# Reading a nanobody interface with VSIG4, mutation by mutation

The target, V-set and immunoglobulin domain-containing protein 4 (VSIG4): GSTGSRPILEVPESVTGPWRGDVNLPCTYDPLQGYTQVLVRWLVQRGSDPVTIFLRDSSGDHIQQAQYQGRLHVSHRVPGDVSLQLSTLEMDDRSHYTCEVTWQTPDGNQVVRDRITELRVQK

The starting nanobody: QVQLVESGGGLVQPGRSLRLSCAASGYTYDPTLFAWYRQAPGKQRELVASILLIDYTNYADSVKGRFTISRDNGKNTVYLQMNSLKPEDTAVYYCNVNGKDYWGQGTQVTVSS

In silico complex, binder last:
Amino acid sequence: GSTGSRPILEVPESVTGPWRGDVNLPCTYDPLQGYTQVLVRWLVQRGSDPVTIFLRDSSGDHIQQAQYQGRLHVSHRVPGDVSLQLSTLEMDDRSHYTCEVTWQTPDGNQVVRDRITELRVQK
Amino acid sequence: QVQLVESGGGLVQPGRSLRLSCAASGYTYDPTLFAWYRQAPGKQRELVASILLIDYTNYADSVKGRFTISRDNGKNTVYLQMNSLKPEDTAVYYCNVNGKDYWGQGTQVTVSS
């Protein structure tokens, strides 16, 4: 893989949040001139299989799993920040979360990058 | 474990059509980006076409108007319809998921009179 090639996603290896509290899972990149963000996907590991929980495309933001409705938001604050905010943490939220971003490049190609963060929940 | 299995290649005369398929196993969700690449003898592998989960497509200039990429979400399968084939399209064709360095055996397309 080309994990050293730009754009590079920055995520922590792990984040701990309080039970029944709120947590931020950072996912950021430095925008590159000519690279346009076209898709953001967050996934959670369910057993051995990742499951999509969030999708951002040209039509907007879509929460893909009922258990996250009302508790999950992805940042719009600044270009290059697609961090996931999860509120009212449940013990079942413990998992590995994948941040995946897709860009359109200046030459008309597409680039996909992903990085994984472990979410721990502390009573 | 991702496995990519390409099929549908063959020997055809110029001007004819072929439809390539690629099955991507080991995914439990719809892959974000499918792409077809091709590699002719003595040449570098080149992008032919790509398709995002939201059906945005992109094509190499050399194939625009002749080739059509499509995908069947839920089956993790990507297709390449190749019309009006030319000898210059002769190559081994490979599918790819998300730009990762995972490749199958490919499928040979040979266009010759």

The site lies mostly on the target's strands. Of the nanobody's three binding loops, CDR1 meets target Arg41, Pro50, Glu100 and Val112, CDR2 reaches Leu39, Asp57 and Gln110, and CDR3 lies by Val112 and Asp114. Numbering is sequential along each chain, and all mutations are in the nanobody.

The structures and binding effects described here are computed, not measured. Each trial is compared with the template, the best design so far.

## Across the three loops

What does Leu53Ile + Gly99Ser do in CDR2 and CDR3? It is predicted to boost binding, and both mutations enter the template. Ile53 keeps leucine's faint contact with target Leu39 and Arg41, though not Leu55. Gly99 has no steady partner, whereas Ser99 hydrogen-bonds to the backbone of target Val112, and framework Tyr37 gains a bond to target Asn109. These bonds plausibly help, but neither mutation is tested alone.

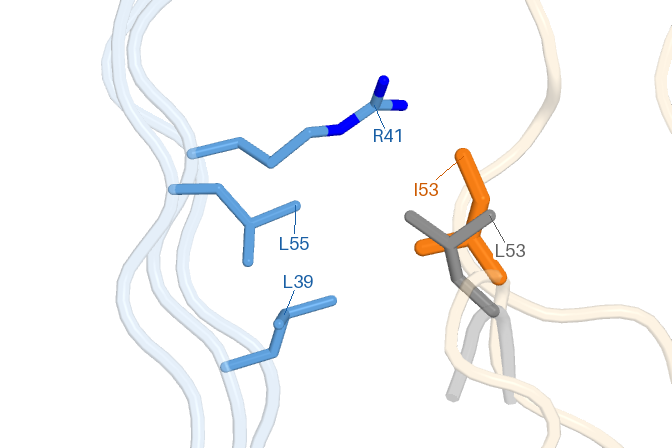
Leu53Ile, with the old side chain gray, the new one orange, and target Leu39, Arg41 and Leu55 blue. Here and below, any dashes link polar atoms that lie close in one sampled model; the text follows the consensus of the predictions, so the two can differ.

How does CDR1 respond to Thr28Arg + Pro31Lys? Computed binding goes down sharply. In the template, Thr28 rests against target Asp49 and Pro31 grazes target Arg41. The variant cannot be placed reliably, perhaps because it brings positive charge near Arg41 and removes a loop-stiffening proline.

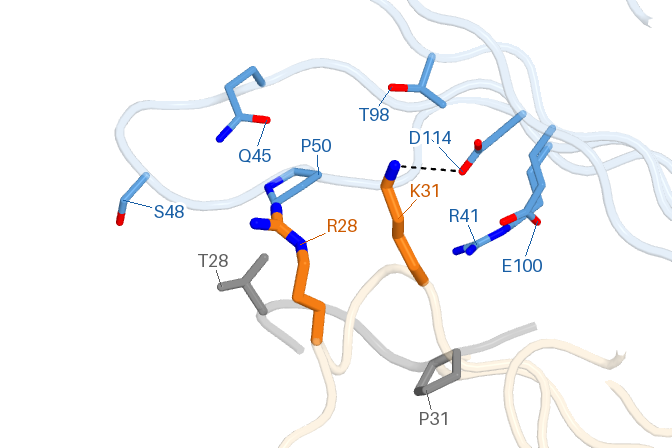
Thr28Arg + Pro31Lys near target Arg41, Pro50, Glu100 and Asp114.

What about Leu52Phe + Asn58Pro in CDR2? The pair is predicted to be very damaging. Phe52 fits against target Val38, Thr102 and Gln110, which leucine only brushes, but Pro58 cannot donate asparagine's hydrogen bond to the backbone of target Gly108. Nanobody Tyr37 also loses its bond to Asn109. These losses may outweigh the added packing and new bonds from nanobody Tyr29 to target Glu100 and Asp114.

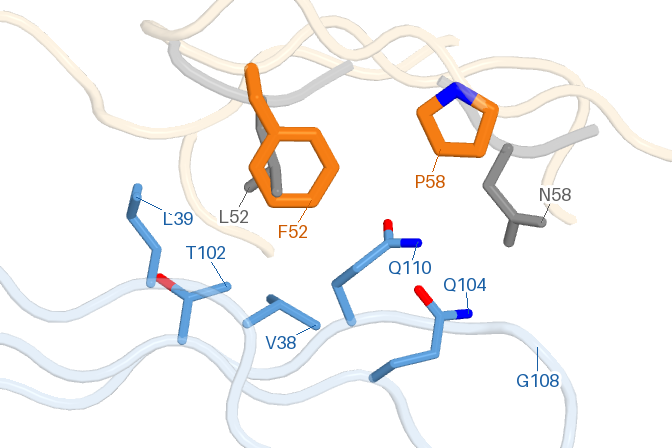
Leu52Phe + Asn58Pro with target Val38, Thr102, Gly108 and Gln110.

How does Tyr56Asn + Asn98Leu, spanning CDR2 and CDR3, fare? It is computed to be highly unfavorable. Template Tyr56 skims target Gln110, while Asn98 lies against target Val112. Leucine might seem a natural partner for valine, but no dependable pose emerges, and the contacts do not explain the loss.

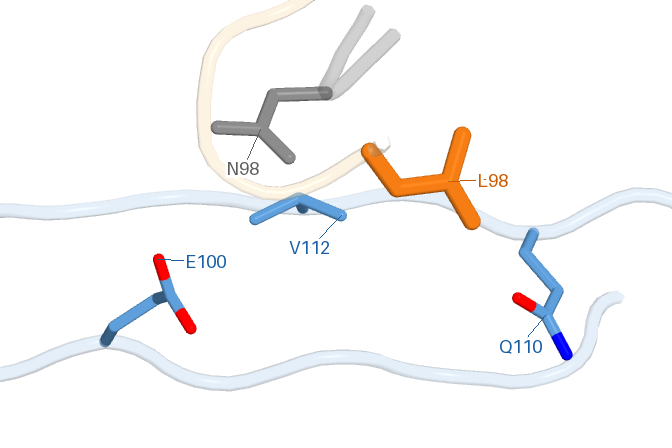
Asn98Leu beside target Glu100, Gln110 and Val112.

What happens when CDR2 neighbors change together, in Leu52Phe + Ile53Ala? This is predicted to destabilize the complex greatly, leaving its arrangement uncertain. Both original residues touch the target only lightly, around Val38 and Leu39, so their size may matter more for shaping the loop.

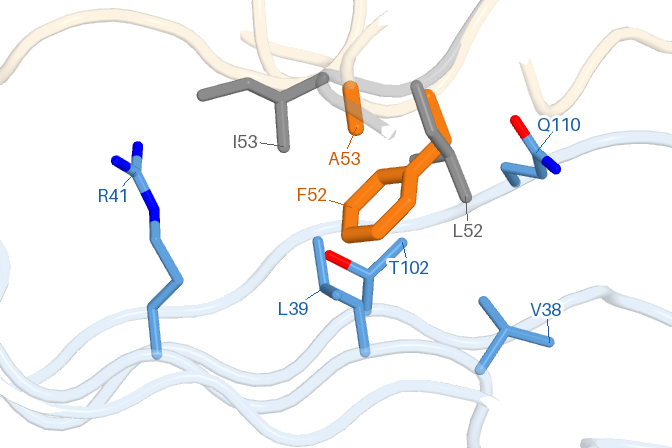
Leu52Phe + Ile53Ala laid onto the template's pose, near target Val38, Leu39 and Arg41.

What follows from Leu33Gln + Ser99Pro, in CDR1 and CDR3? Computed binding falls steeply, with no reliable pose. Leu33 normally nestles against target Gln110 and Val112, and Ser99 bonds to that valine's backbone. Glutamine makes a hydrophobic contact polar and proline has no hydrogen-bond donor, so either could disturb the fit to this strand.

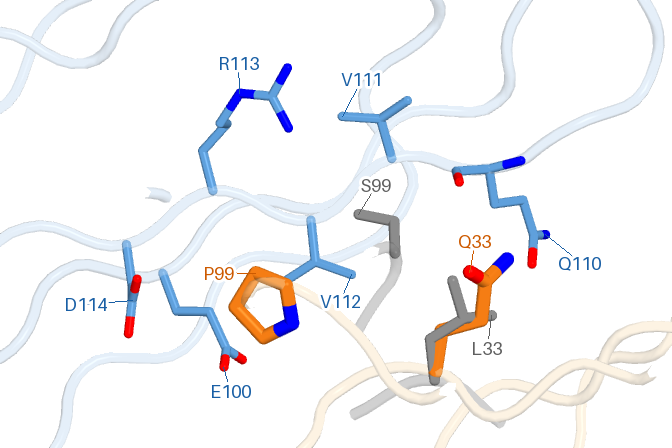
Leu33Gln + Ser99Pro laid onto the template's pose, along target Gln110 to Asp114.

And Ile54Pro + Ser99Gly, which stiffens CDR2 and restores CDR3's glycine? It is predicted to diminish binding greatly. Ile54 sits against target Leu39 and Asp57, whereas proline scarcely reaches Asp57. Gly99 gives up the bond to target Val112. Closer packing by nanobody Leu52 and Ile53 apparently cannot compensate.

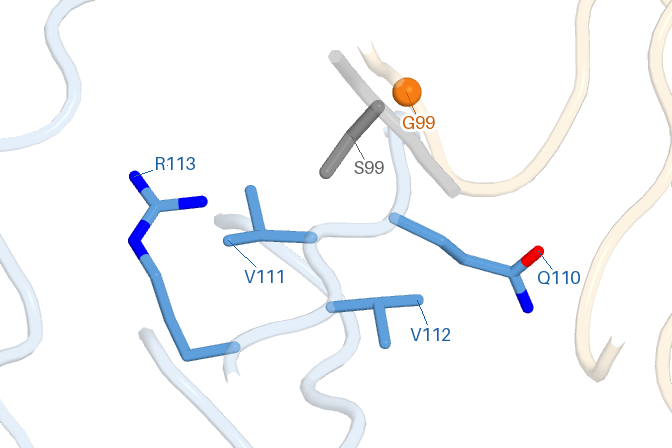
Ser99Gly opposite target Gln110, Val111, Val112 and Arg113.

## Around target Gln110 and Arg41

What do the rings of Leu33His + Tyr56Phe bring? The result is computed to be strongly unfavorable. His33 keeps leucine's packing and adds a hydrogen bond to target Gln110, which Phe56 skims just as tyrosine does. Nanobody Tyr29 gains bonds to target Glu100 and Asp114, while Thr28 leaves target Asp49. The contacts offer no clear explanation, though burying a polar histidine may be costly.

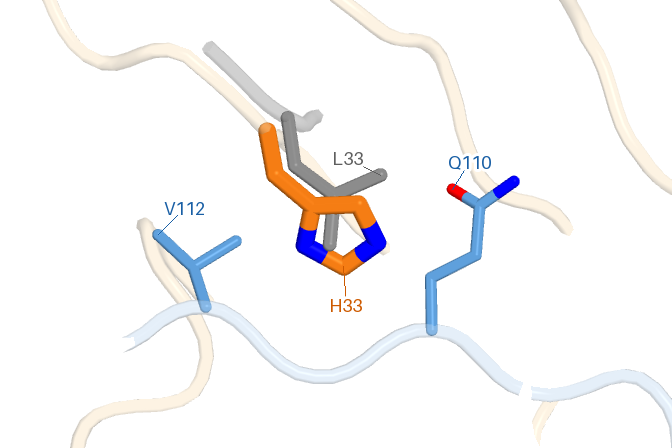
Leu33His against target Gln110 and Val112.

How do the larger polar side chains of Thr32Asn + Ser50Tyr behave? They are predicted to be severely damaging. In the template, CDR1's Thr32 hydrogen-bonds to target Arg41 and Glu100, and CDR2's Ser50 to target Gln110. The variant has no trustworthy placement, suggesting that one or both sites need a hydroxyl held close to the backbone.

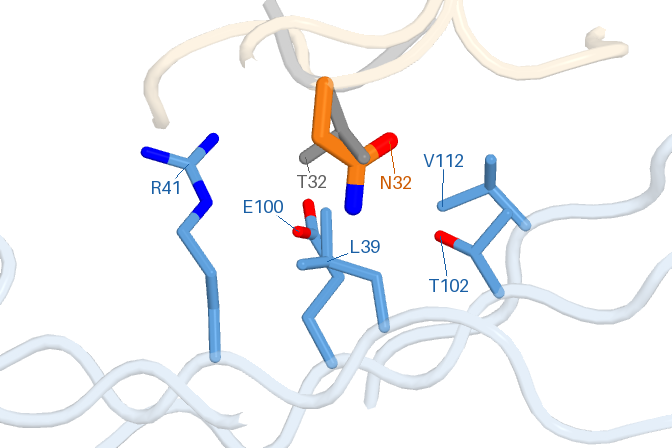
Thr32Asn laid onto the template's pose, near target Arg41, Glu100 and Thr102.

What if one ring goes and another arrives, in Tyr29Ala + Asn98Phe? Computed binding drops a long way, and the pose is unresolved. Alanine lacks the surface that CDR1's Tyr29 spreads over target Arg41, Leu43 and Pro50, while phenylalanine may crowd Asn98's place against target Val112.

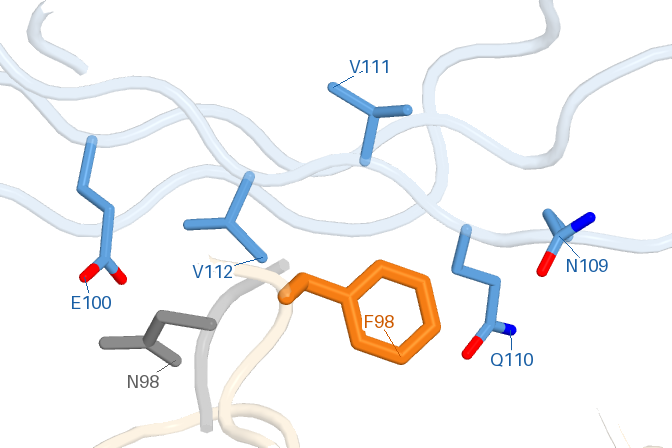
Asn98Phe laid onto the template's pose, by target Glu100, Gln110 and Val112.

What comes of exchanging two leucines, in Leu33Glu + Leu52His? The pair is predicted to destabilize the complex severely. Template Leu33 covers target Gln110 and Val112, with Leu52 lightly touching the same glutamine. No convincing pose shows the new contacts, but stripping water from a charged glutamate beside valine would probably be expensive.

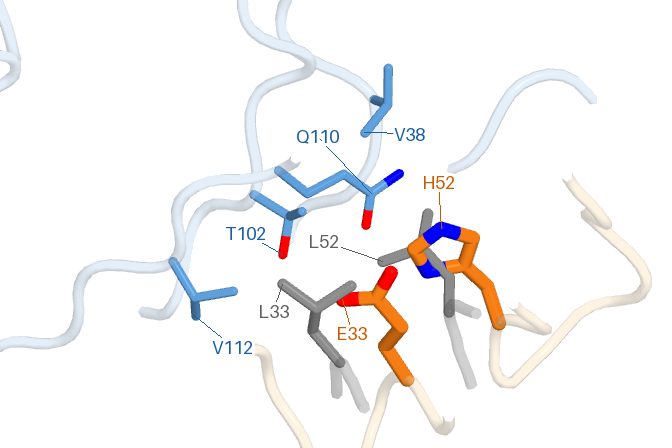
Leu33Glu + Leu52His with target Val38, Thr102, Gln110 and Val112.

How does CDR1 take a trade of aromatic and aliphatic shapes, Tyr29Leu + Leu33Phe? This is computed to be very unfavorable, with no settled placement. Position 29 loses its flat ring by target Arg41 and Pro50, and position 33 gains bulk by target Val112. Hydrophobic character alone seems insufficient.

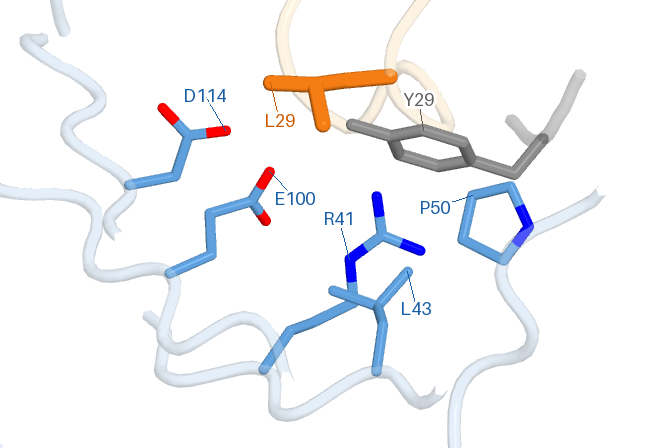
Tyr29Leu laid onto the template's pose, near target Arg41, Leu43 and Pro50.

## From target Asp57 across the strands

What does trimming side chains with Tyr29Ala + Ile54Ala do? It is predicted to diminish binding markedly. Ala29 retains target Pro50 but loses Arg41 and Leu43, and Ala54 retains target Asp57 but loses Leu39. Nanobody Thr32 gains packing against target Glu100, probably too little to replace the missing surface.

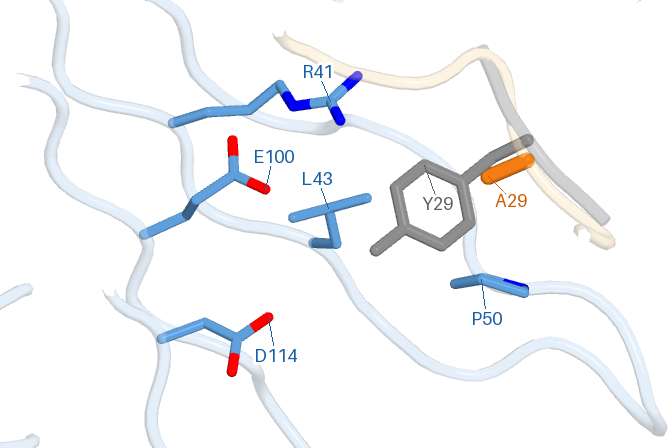
Tyr29Ala with target Arg41, Leu43, Pro50, Glu100 and Asp114.

Where does Leu33Ile + Ser50His lead? Computed binding goes far down, and the variant's position is uncertain. Both template residues meet target Gln110, Leu33 by packing and Ser50 by a hydrogen bond. Isoleucine branches nearer the backbone and histidine is much larger than serine, so either might spoil the fit.

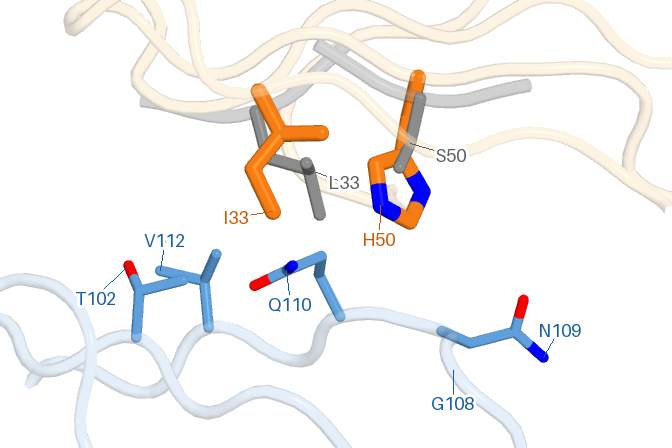
Leu33Ile + Ser50His near target Asn109, Gln110 and Val112.

What is the effect of Thr32Ser + Ile54Thr? It is predicted to be advantageous, and both mutations join the template. Ser32 preserves the bonds to target Arg41 and Glu100 without threonine's methyl. Thr54 keeps target Asp57 and exchanges Leu39 for Leu55, while nanobody Thr28 loses contact with target Asp49. A smaller, more polar neighbor may suit Asp57, although the two mutations' contributions cannot be separated.

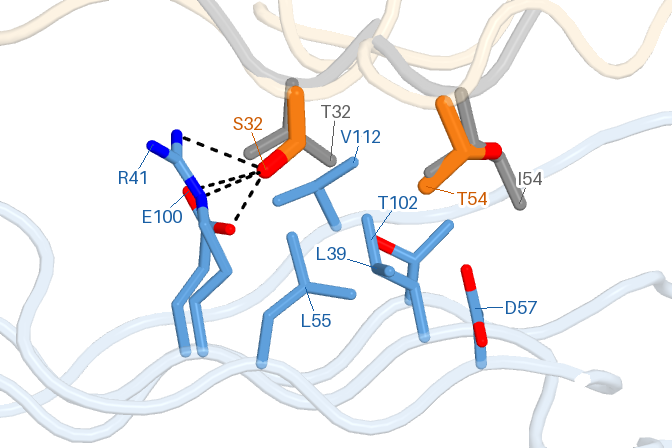
Thr32Ser + Ile54Thr with target Leu39, Arg41, Leu55, Asp57 and Glu100.

How does this template respond to Tyr29Phe + Leu33Gln? The change is predicted to be highly damaging. Here Tyr29 packs broadly and hydrogen-bonds to target Glu100 and Asp114. In the variant the pose shifts: Phe29, lacking the hydroxyl, meets target His96 and Ile116, and Gln33 bonds to Asp114 instead of covering Gln110 and Val112. Nanobody Tyr37, Thr54 and Ser99 lose target Asn109, Leu55 and Val111, respectively. The original pair may therefore help align the whole interface.

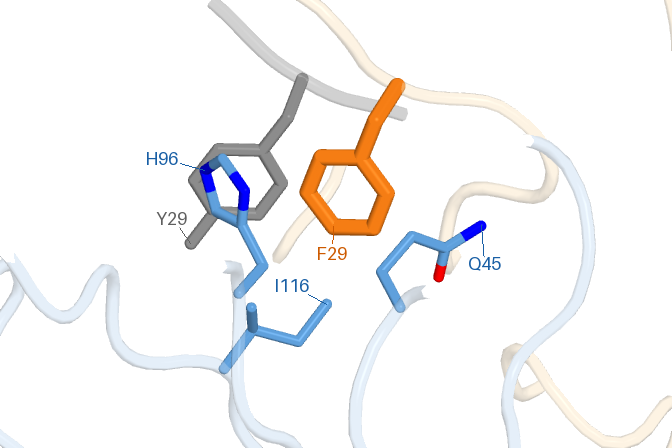
Tyr29Phe, with the template laid onto the new pose, near target Gln45, His96 and Ile116.

What about the longer side chains of Ser32Arg + Leu52Gln? Computed binding declines heavily, and no credible pose is found. Arginine replaces a compact bridge between target Arg41 and Glu100, where it could crowd the site and repel Arg41. Gln52 also adds polarity where leucine brushes target Val38, Thr102 and Gln110.

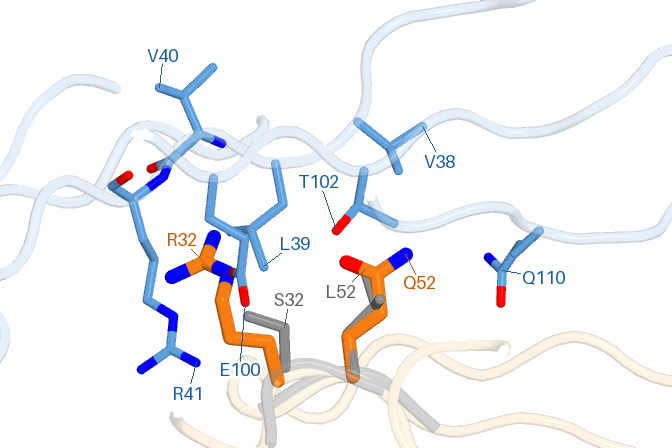
Ser32Arg + Leu52Gln laid onto the template's pose, by target Val38, Arg41, Glu100 and Gln110.

## The whole interface

The best design carries Thr32Ser + Leu53Ile + Ile54Thr + Gly99Ser. It is predicted to bind far better than the starting nanobody, and its interface is modelled with confidence.

Its sequence: QVQLVESGGGLVQPGRSLRLSCAASGYTYDPSLFAWYRQAPGKQRELVASILITDYTNYADSVKGRFTISRDNGKNTVYLQMNSLKPEDTAVYYCNVNSKDYWGQGTQVTVSS

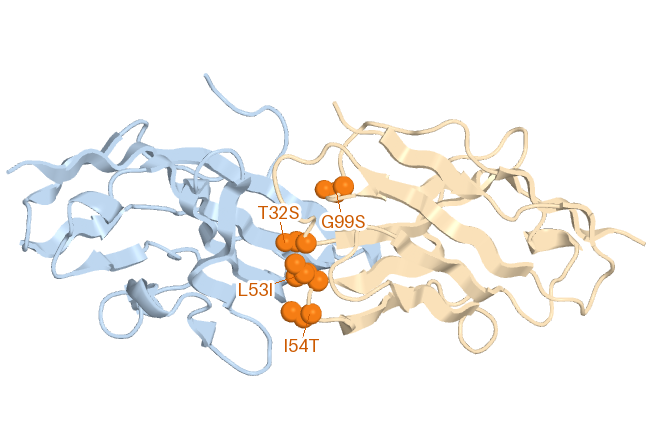
The final complex, with the target pale blue, the nanobody pale orange and the mutated side chains as orange spheres.

Because mutations come in pairs, preferences at single positions are inferences. In CDR1, the predictions favor tyrosine at 29 for both packing and hydrogen bonding, a small hydroxyl residue at 32 between target Arg41 and Glu100, and leucine at 33 over target Gln110 and Val112. The backbone of nanobody Asp30 also holds Arg41, while Thr28's contact appears dispensable.

Along target Gly108 to Val112, they favor hydrogen bonds from nanobody Tyr37 and the compact, polar Ser50, Asn58 and Ser99, supported by packing from Leu47 and Asn98. Threonine at 54 suits target Leu55 and Asp57.

They disfavor pairs that put bulk at 32, 50, 52 or 98, new charges in CDR1, or proline at 54, 58 or 99, and every tested pair that replaces Tyr29, Leu33 or Leu52. The favored designs keep the existing hydrogen bonds and adjust the fit with modest changes in side-chain size.